# Designing a minibinder against a putative redox-active protein from Halanaerobium saccharolyticum

The target, a putative redox-active protein with a C_GCAxxG_C_C motif, or possibly one domain of it: MKEKELDMIEKKARETEIRDDVCSRSTLCGLSSYFDFISEDIVNASLNLAGGGGAASGSCGAYIAAQLAVGLKFNPSIKEVGTAEFKEKEELAQLKMMKFRDLFIEEFGTTLCPNIQKNLFGKEFDFTNLEDTEEFFKIEDHAEKCGEVVGKTSRLAAEFIEENN

The starting design, a minibinder of 67 residues: GLEAMSLRELKLLAVVRFMQKERARRNWKRELAATGDPDDPEVQRLLRDFQRRKAAFEAVRAELKAR

The two are predicted to dock like this:
């Protein structure tokens, strides 16, 4: 994969996030612009991962969406469950999953949505609370900062997928 | 209707509609800046979408205040 293609993936993800404010889906929009194994169904379903797993302040939506892309590329089929071949493939898949986690933490310091928010904005926000949400939207560059996380996450996942192919 | 929704459902809907309103505002403002033309058809479409989203948010907020 060339640097130009990585730049295009990153840009697509970043711009989609700035437009939509859906970190998980925007990450997959960037990756799916290049990787044809990422179906529209998974992109659409990833809306529910935004806000730390459906506004639950859990894992970063961009991070989880990227893990779904990695899994789509490398994970064995559930149809093979119970075979020795499946067990070997699943071990390798779980190792890759944890390696990608470590790379994400190296880049961002955490996988948790509230901690990423603290790093970017100095506090965490509860996106089921109107006052918190109003405060977040008053931050002038909030969309650009979230877009940067989403773009970098998509680039990191694309690099990982190509390096581990 | 809004009057049939629980207090918790109304509070969540208020957040959803607030975010929709602010996203619509941002998209309208970005298109206005890009075209430089407030009469551009896409700018006008985005303005009307923002106005609709704002009205929807205010309706939920009014219902919350009535309770």
């Amino acid at each position: 994969m060339k640097e130009k293609e990585l730049d295009m993936i990153e840009k697509k993800a970043r711009e989609t996030e700035i437009r939509d404010d859906v970190c998980s889906r925007s990450t997959l929009c960037g990756l799916s612009s290049y990787f044809d194994f990422i179906s529209e169904d998974i992109v659409n379903a990833s809306l529910n991962l935004a806000g730390g797993g459906g506004a639950a302040s859990g894992s970063c939506g961009a991070y989880i969406a990227a893990q779904l892309a990695v899994g789509l590329k490398f994970n064995p089929s559930i149809k093979e469950v119970g075979t020795a071949e499946f067990k070997e493939k699943e071990e390798l898949a779980q190792l890759k999953m944890m390696k990608f986690r470590d790379l994400f933490i190296e880049e961002f310091g955490t996988t948790l949505c509230p901690n990423i928010q603290k790093n970017l904005f100095g506090k965490e926000f509860d996106f089921t609370n109107l006052e918190d949400t109003e405060e977040f939207f008053k931050i002038e560059d909030h969309a650009e900062k979230c877009g940067e996380v989403v773009g970098k996450t998509s680039r990191l996942a694309a690099e990982f997928i190509e390096e581990n192919n | 209707g809004l009057e049939a929704m629980s207090l918790r459902e109304l509070k969540l809907l208020a957040v959803v509609r607030f975010m929709q309103k602010e996203r619509a505002r941002r998209n309208w403002k970005r298109e206005l800046a890009a075209t430089g033309d407030p009469d551009d058809p896409e700018v006008q479409r985005l303005l009307r979408d923002f106005q609709r989203r704002k009205a929807a948010f205010e309706a939920v907020r009014a219902e919350l205040k009535a309770r």

The site on the target has two sides. One runs from E17 to D21 and is largely charged, with H142 and A143 nearby. The other comprises loop residues F127, T128 and N129 and helical residues L130, T133, E134 and F137.

The binder's first helix lies across both. Its L12, V15, F18, M19 and E22 cover the surface from T128 to F137, while its R23, R26, N27 and R30 meet the stretch from I18 to D21. From the binder's second helix, F57 reaches target L130. Every structure and outcome here is a computed prediction of the interface, and none is a measurement. Each round edits the working design, the best so far, and is compared with it. All edits are to the binder.

1. What happens with F18->W/N27->S, a larger ring and a shorter polar side chain, both in the first helix? The pair is predicted to weaken binding. W18 keeps the old ring's contacts with target L130, T133, E134 and F137 and adds a hydrogen bond to E134. S27, however, loses the hydrogen bond to the backbone of target R19, and binder R23, R26 and R30 give up contacts nearby. A loosening of that end may outweigh the gains, though either edit could be responsible.

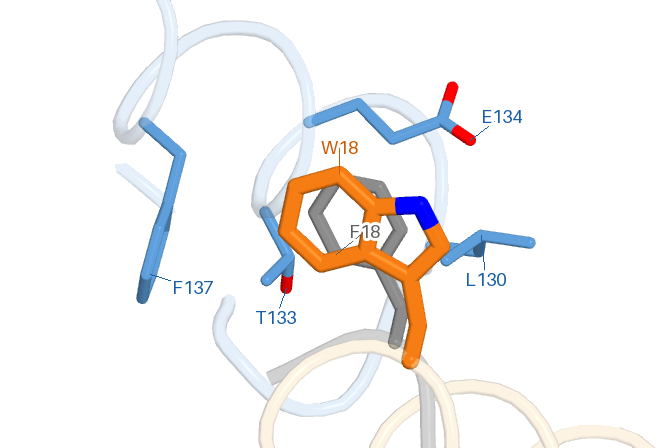
F18->W beside target L130, T133, E134 and F137, with the old side chain gray, the new one orange and target residues blue. Only one of the repeated predictions is pictured each time, with dashes for its possible hydrogen bonds; a bond that most other predictions lack is treated as absent in the text.

2. How does the design respond to N27->D/R61->Y, one edit in each helix? The change is predicted to be damaging, and the complex cannot be placed with confidence. N27 bonded to the backbone of target R19, while R61 only grazed target E134. Aspartate lacks the amide's hydrogen-bond donor and brings negative charge toward target D20 and D21, but without a reliable structure that explanation is conjecture.

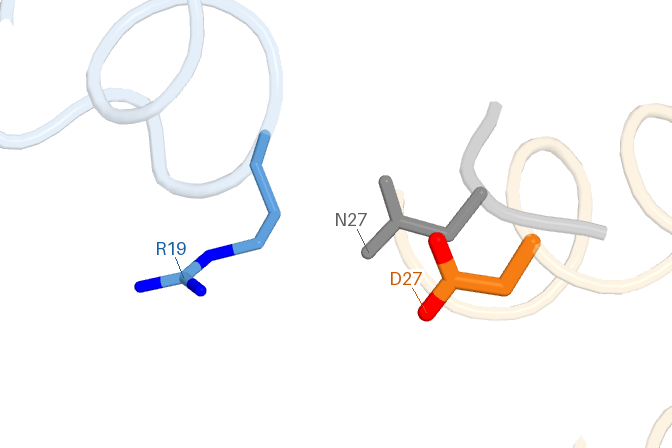
N27->D shown with target R19.

3. What about V15->A/F18->Q, in the middle of the first helix? Binding is predicted to weaken. V15 lay against target T128, N129, L130 and T133, whereas alanine reaches only T128. Q18 bonds to the backbone of target L130 but leaves E134 and F137, and binder N27 loses its backbone bond. The likely lesson is that a new polar contact does not repay so much lost nonpolar packing.

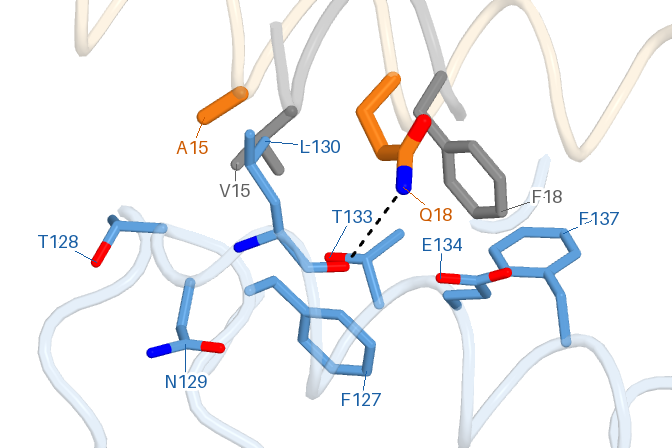
V15->A/F18->Q with target T128, N129, L130, T133, E134 and F137.

4. Suppose two charges are removed with E22->I/R61->G: what follows? This is predicted to be damaging. I22 rests on target F137 just as the glutamate did, and G61 gives up only a glancing touch on target E134. Further along, binder R26, N27 and R30 lose contacts with target A143, R19 and I18, respectively. Glycine may unsettle the second helix, but the local contacts do not explain these distant losses.

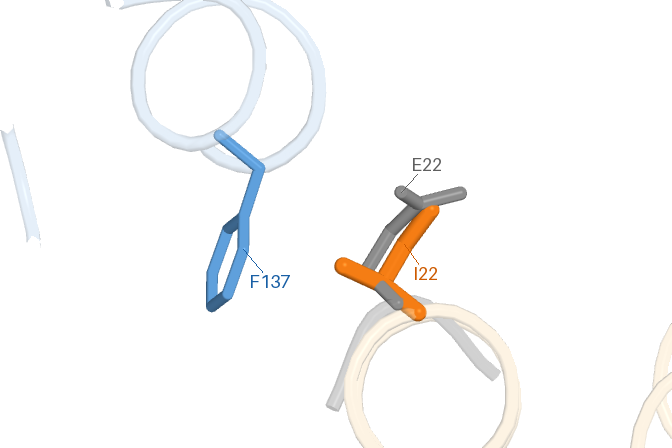
E22->I next to target F137.

5. Does R8->K/F18->L, which keeps a positive charge and trades a ring for a branched chain, make a difference? The pair is predicted to be tolerated, with essentially no change. R8 only brushed target T128, and K8 has no lasting contact. L18 still covers target L130, T133 and E134, though it no longer reaches F137. In this setting, position 18 seems able to manage with a hydrophobic side chain that is not aromatic. The starting design remains the working design.

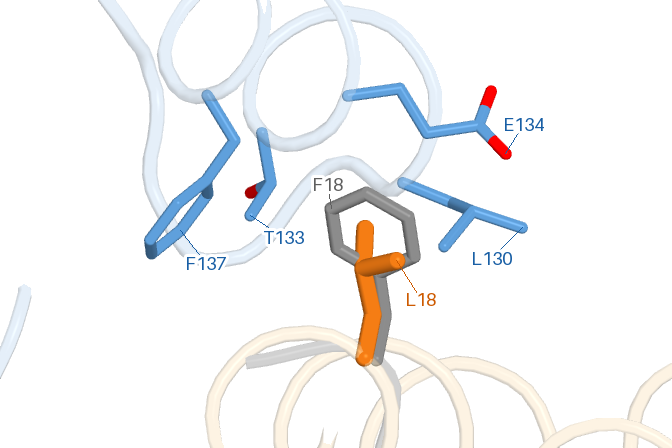
F18->L among target L130, T133, E134 and F137.

6. What comes of R61->M/K65->A, both in the second helix? Predicted binding stays about level, so neither edit is kept. Position 65 makes no stable contact with the target before or after. M61 settles against target L130, while binder F57 comes away from it. One hydrophobic contact appears simply to replace another.

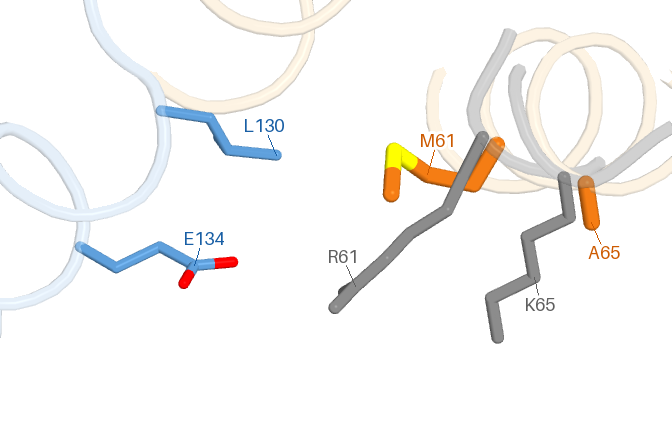
R61->M/K65->A with target L130 and E134.

7. Where does F18->Y/R23->D, an added hydroxyl and a reversed charge, take the design? It is predicted to strengthen binding, and both edits enter the working design. Y18 retains the ring's packing on target L130, T133, E134 and F137, and its hydroxyl may suit a partly polar surface. D23 gives up arginine's packing and backbone bond at target D20 and sits against target D21, like charge beside like charge. Binder R26 also loses its salt bridge to D21. These contacts do not explain the gain, and we cannot assign it to either edit.

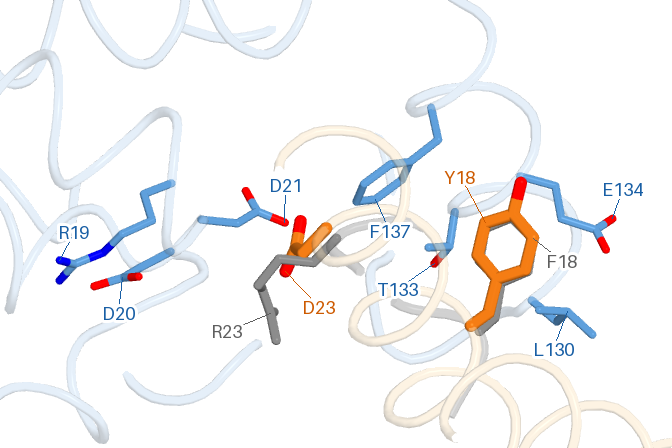
F18->Y/R23->D with target D20, D21, L130, T133, E134 and F137.

8. What if each helix receives a tyrosine, through R26->Y/F57->Y? The result is predicted to be severely damaging. R26 bonded to the backbone of target I18 and lay against I18 and A143. Y26 still touches I18 but loses the rest, bonding to target E144 instead. Y57 trades packing on target L130 for a hydrogen bond to E134, and binder V15 leaves target T128. The new bonds to glutamates are apparently poor substitutes for the old fit.

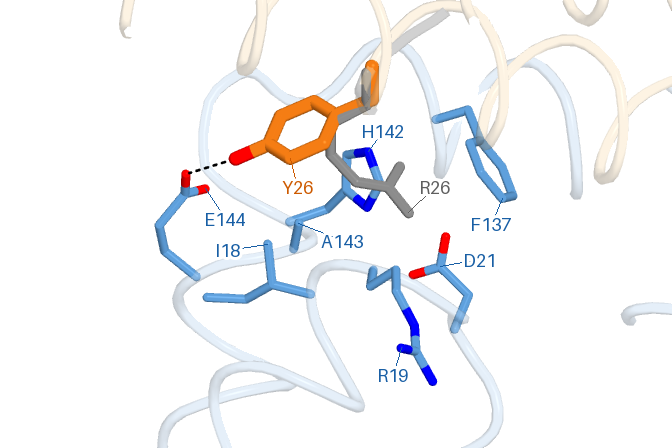
R26->Y with target I18, D21, A143 and E144.

9. How does Y18->L/N27->M fare, with nonpolar side chains at both positions? Binding is predicted to weaken sharply. L18 falls short of target F137, and binder M19 leaves target T133. M27 packs against target I18 and R19 but cannot make asparagine's bond to the R19 backbone, and the return of binder R26's salt bridge does not compensate. Since leucine at 18 was tolerated in round 5, suspicion falls on M27, although the comparison there was with phenylalanine.

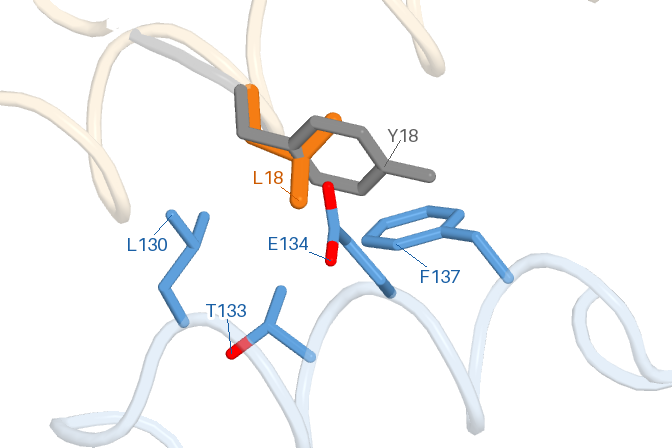
Y18->L beside target L130, T133, E134 and F137.

10. What do two leucines early in the first helix, R8->L/A14->L, bring? They are predicted to be highly damaging, and no trustworthy arrangement of the complex emerges. R8 and A14 had only skimmed target T128 and L130, respectively. A bulkier residue at 14 might crowd L130, but there are no dependable new contacts to check that against.

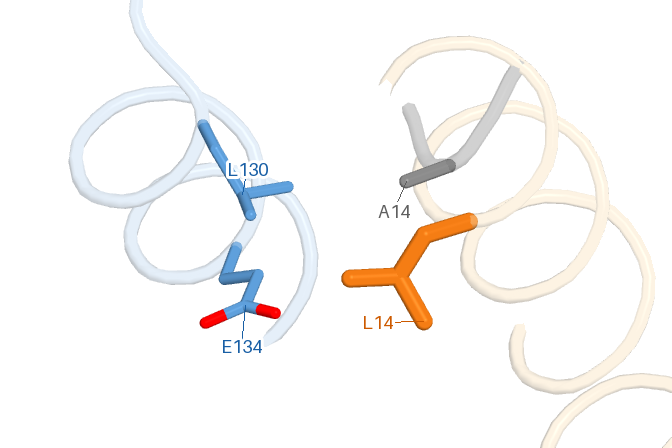
A14->L near target L130 and E134.

11. And what of Y18->W/R26->M, a larger ring with an uncharged replacement for arginine? A large loss of binding is predicted. W18 touches the same target residues as tyrosine. M26 moves from target I18 and A143 to F137 and H142, abandoning the bond to the I18 backbone. Binder R30 picks up that bond, while binder V15 loses target T128. Losing arginine's anchorage is a plausible cause, though tryptophan is not cleared, having also appeared in round 1.

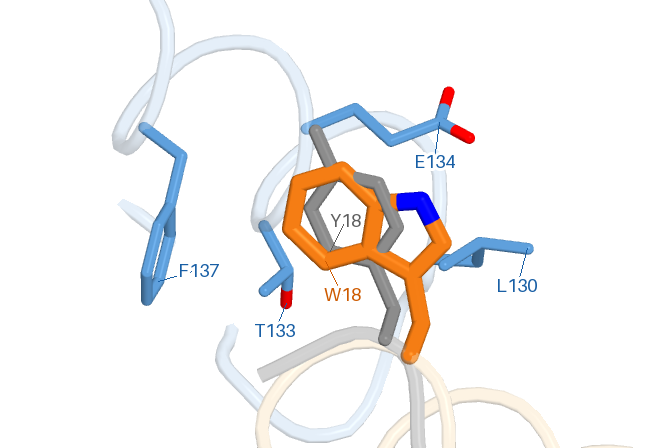
Y18->W with target L130, T133, E134 and F137.

12. What is the effect of R26->W/N27->S, which enlarges one residue and shrinks its neighbor? The pair is predicted to weaken binding greatly. Neither new side chain holds on to the target, so the bonds to the backbones of target I18 and R19 both disappear. Binder D23 and R30 also let go of target D21 and I18. This end of the helix seems to lose its grip.

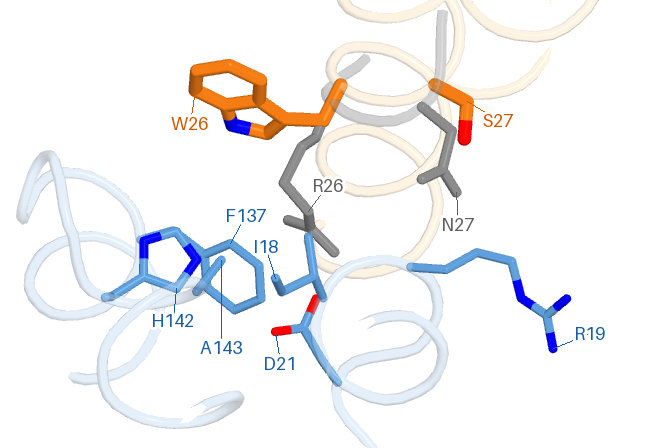
R26->W/N27->S with target I18, R19, D21 and A143.

13. How do lysines compare with arginines in R26->K/R30->K? They are predicted to be very damaging. K26 keeps the bond to the backbone of target I18 and forms a salt bridge with D21, but loses the packing on I18 and A143. K30 leaves I18, and binder D23 and N27 lose their contacts too. Positive charge alone is apparently insufficient here, and arginine's broad, flat tip may supply packing that lysine cannot.

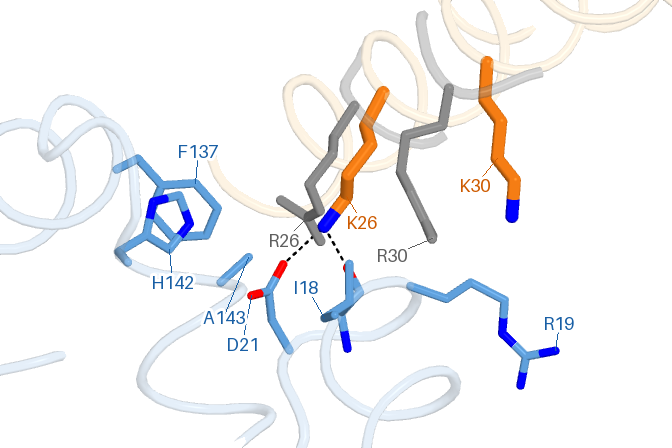
R26->K/R30->K with target I18, R19, D21 and A143.

14. What happens opposite the target's loop with L12->Q/V15->L? Predicted binding falls steeply. The polar Q12 loses leucine's packing on target T128. L15 keeps T128, N129 and L130, but gains F127 at the expense of T133. The longer side chain may fit less snugly, or the loss at 12 may dominate, and this round cannot separate the two.

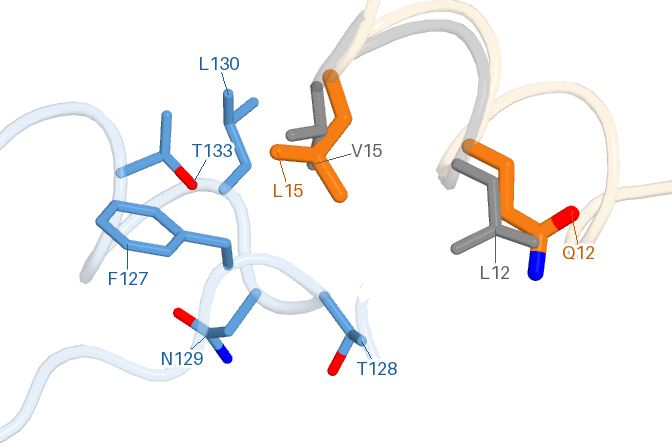
L12->Q/V15->L with target F127, T128, N129, L130 and T133.

15. What does L12->N/E22->D do, placing short polar side chains at both positions? It is predicted to be strongly damaging, with the binder's position left uncertain. L12 had rested on target T128, and E22 on target F137. The replacements offer less nonpolar surface and are less favorable in a helix, so both packing and helix stability could suffer, though no reliable structure confirms it.

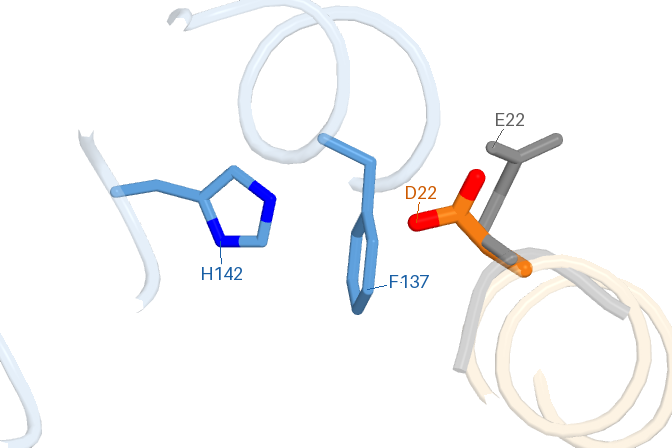
E22->D near target F137 and H142.

16. What follows from A14->H/Y18->R, one helical turn apart? Binding is predicted to be much weaker, and the modelled placement is unreliable. A14 sat at the edge of target L130, while Y18 covered the patch from L130 to F137. Arginine could in principle pair with target E134, but it would put charge over largely nonpolar groups, and histidine may be too bulky at 14. Both explanations are tentative.

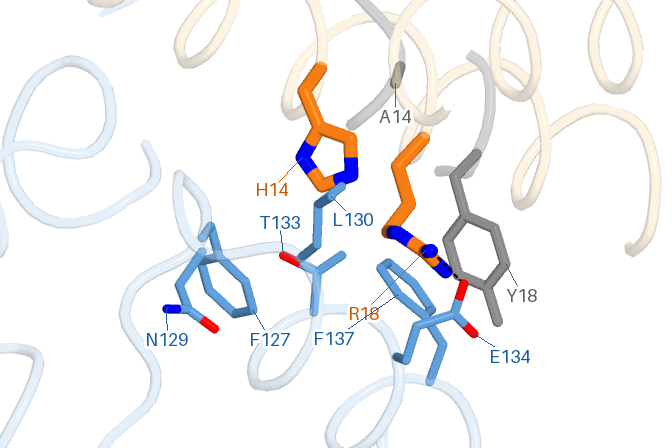
A14->H/Y18->R with target N129, L130, T133, E134 and F137.

17. How does the first helix take V15->P/D23->T? The pair is predicted to be advantageous and becomes part of the working design. Proline often disrupts helices, yet P15 keeps valine's packing on target T128, N129, L130 and T133. T23 replaces the like-charge encounter with target D21 by a hydrogen bond and also packs on target D20. Binder R26 regains its salt bridge with D21. Relief of repulsion is an appealing explanation, although proline's share is unknown.

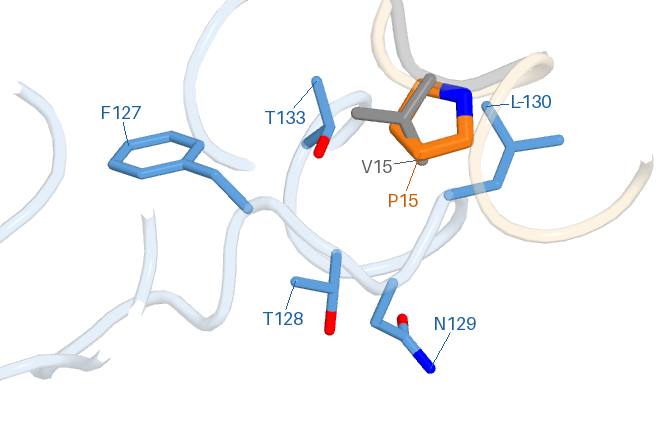
V15->P against target F127, T128, N129, L130 and T133.

18. What is the outcome of K11->P/N27->L, both in the first helix? These edits are predicted to weaken binding considerably. P11 just grazes target T128, as lysine did. L27 still leans on target R19 but cannot bond to its backbone, a bond that serine and methionine also lost. That loss probably matters, though another proline could also strain the helix.

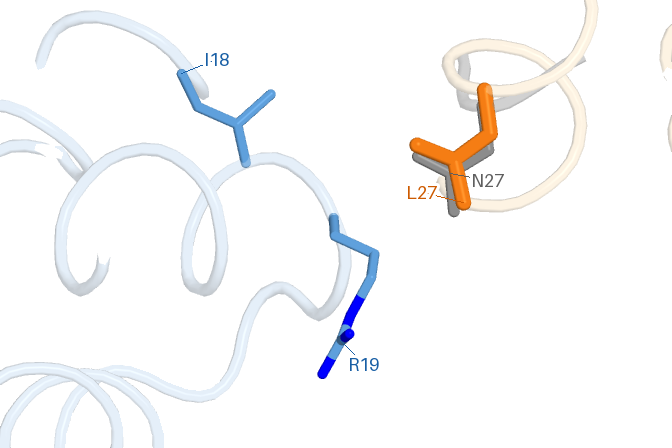
N27->L beside target I18 and R19.

19. What about M19->L/F57->Y, a branched chain in the first helix and a hydroxyl in the second? The combination is predicted to be damaging. L19 keeps target F137 but loses methionine's contact with T133. Y57 only skims target L130 and E134, and binder R61 moves onto L130. As in round 8, tyrosine at 57 packs less well than phenylalanine, and thinner packing at both positions may account for the result.

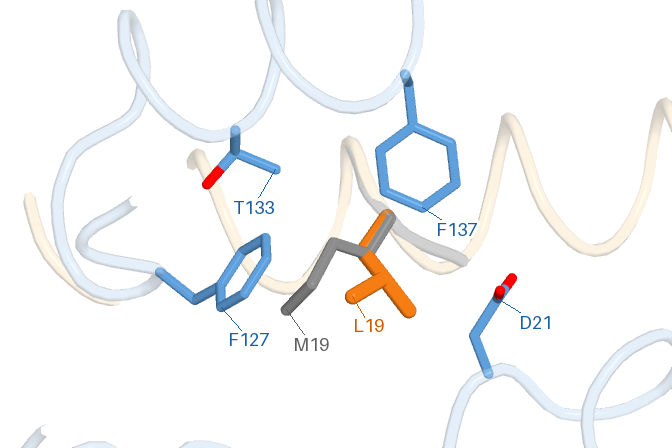
M19->L with target D21, F127, T133 and F137.

The best design overall is the one from round 17, which differs from the start by V15->P/F18->Y/R23->T. It is predicted to bind far more strongly than the starting design, and its interface is modelled with confidence.

Its sequence: GLEAMSLRELKLLAPVRYMQKETARRNWKRELAATGDPDDPEVQRLLRDFQRRKAAFEAVRAELKAR

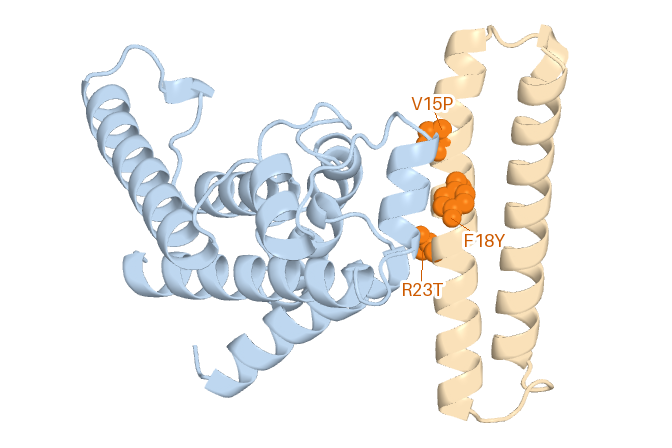
The whole final complex, with the target pale blue, the binder pale orange and the side chains that differ from the start as orange spheres.

So what does this target want from a binder? Since the edits came in pairs, the preferences at single positions are inferences. Along the target surface from T128 to F137, the predictions favor close, mostly nonpolar packing. That means leucine at binder position 12, a compact proline or valine at 15, and tyrosine at 18, where phenylalanine and, in one setting, leucine also serve. M19 spans target T133 and F137, E22 rests on F137, and F57 supports the interface at L130.

Along target I18 to D21, the predictions favor precise polar contacts backed by packing. Binder R26 and N27 bond to the target's backbone, and every design that replaced either fared worse. R30 rests on target I18, and a small, neutral threonine at 23 can bond to target D21.

The predictions discourage polar replacements at binder position 12, bulk at 14, glutamine or arginine at 18, tyrosine at 57, and lysines in place of R26 and R30. They also warn against giving up established packing for the sake of a new hydrogen bond.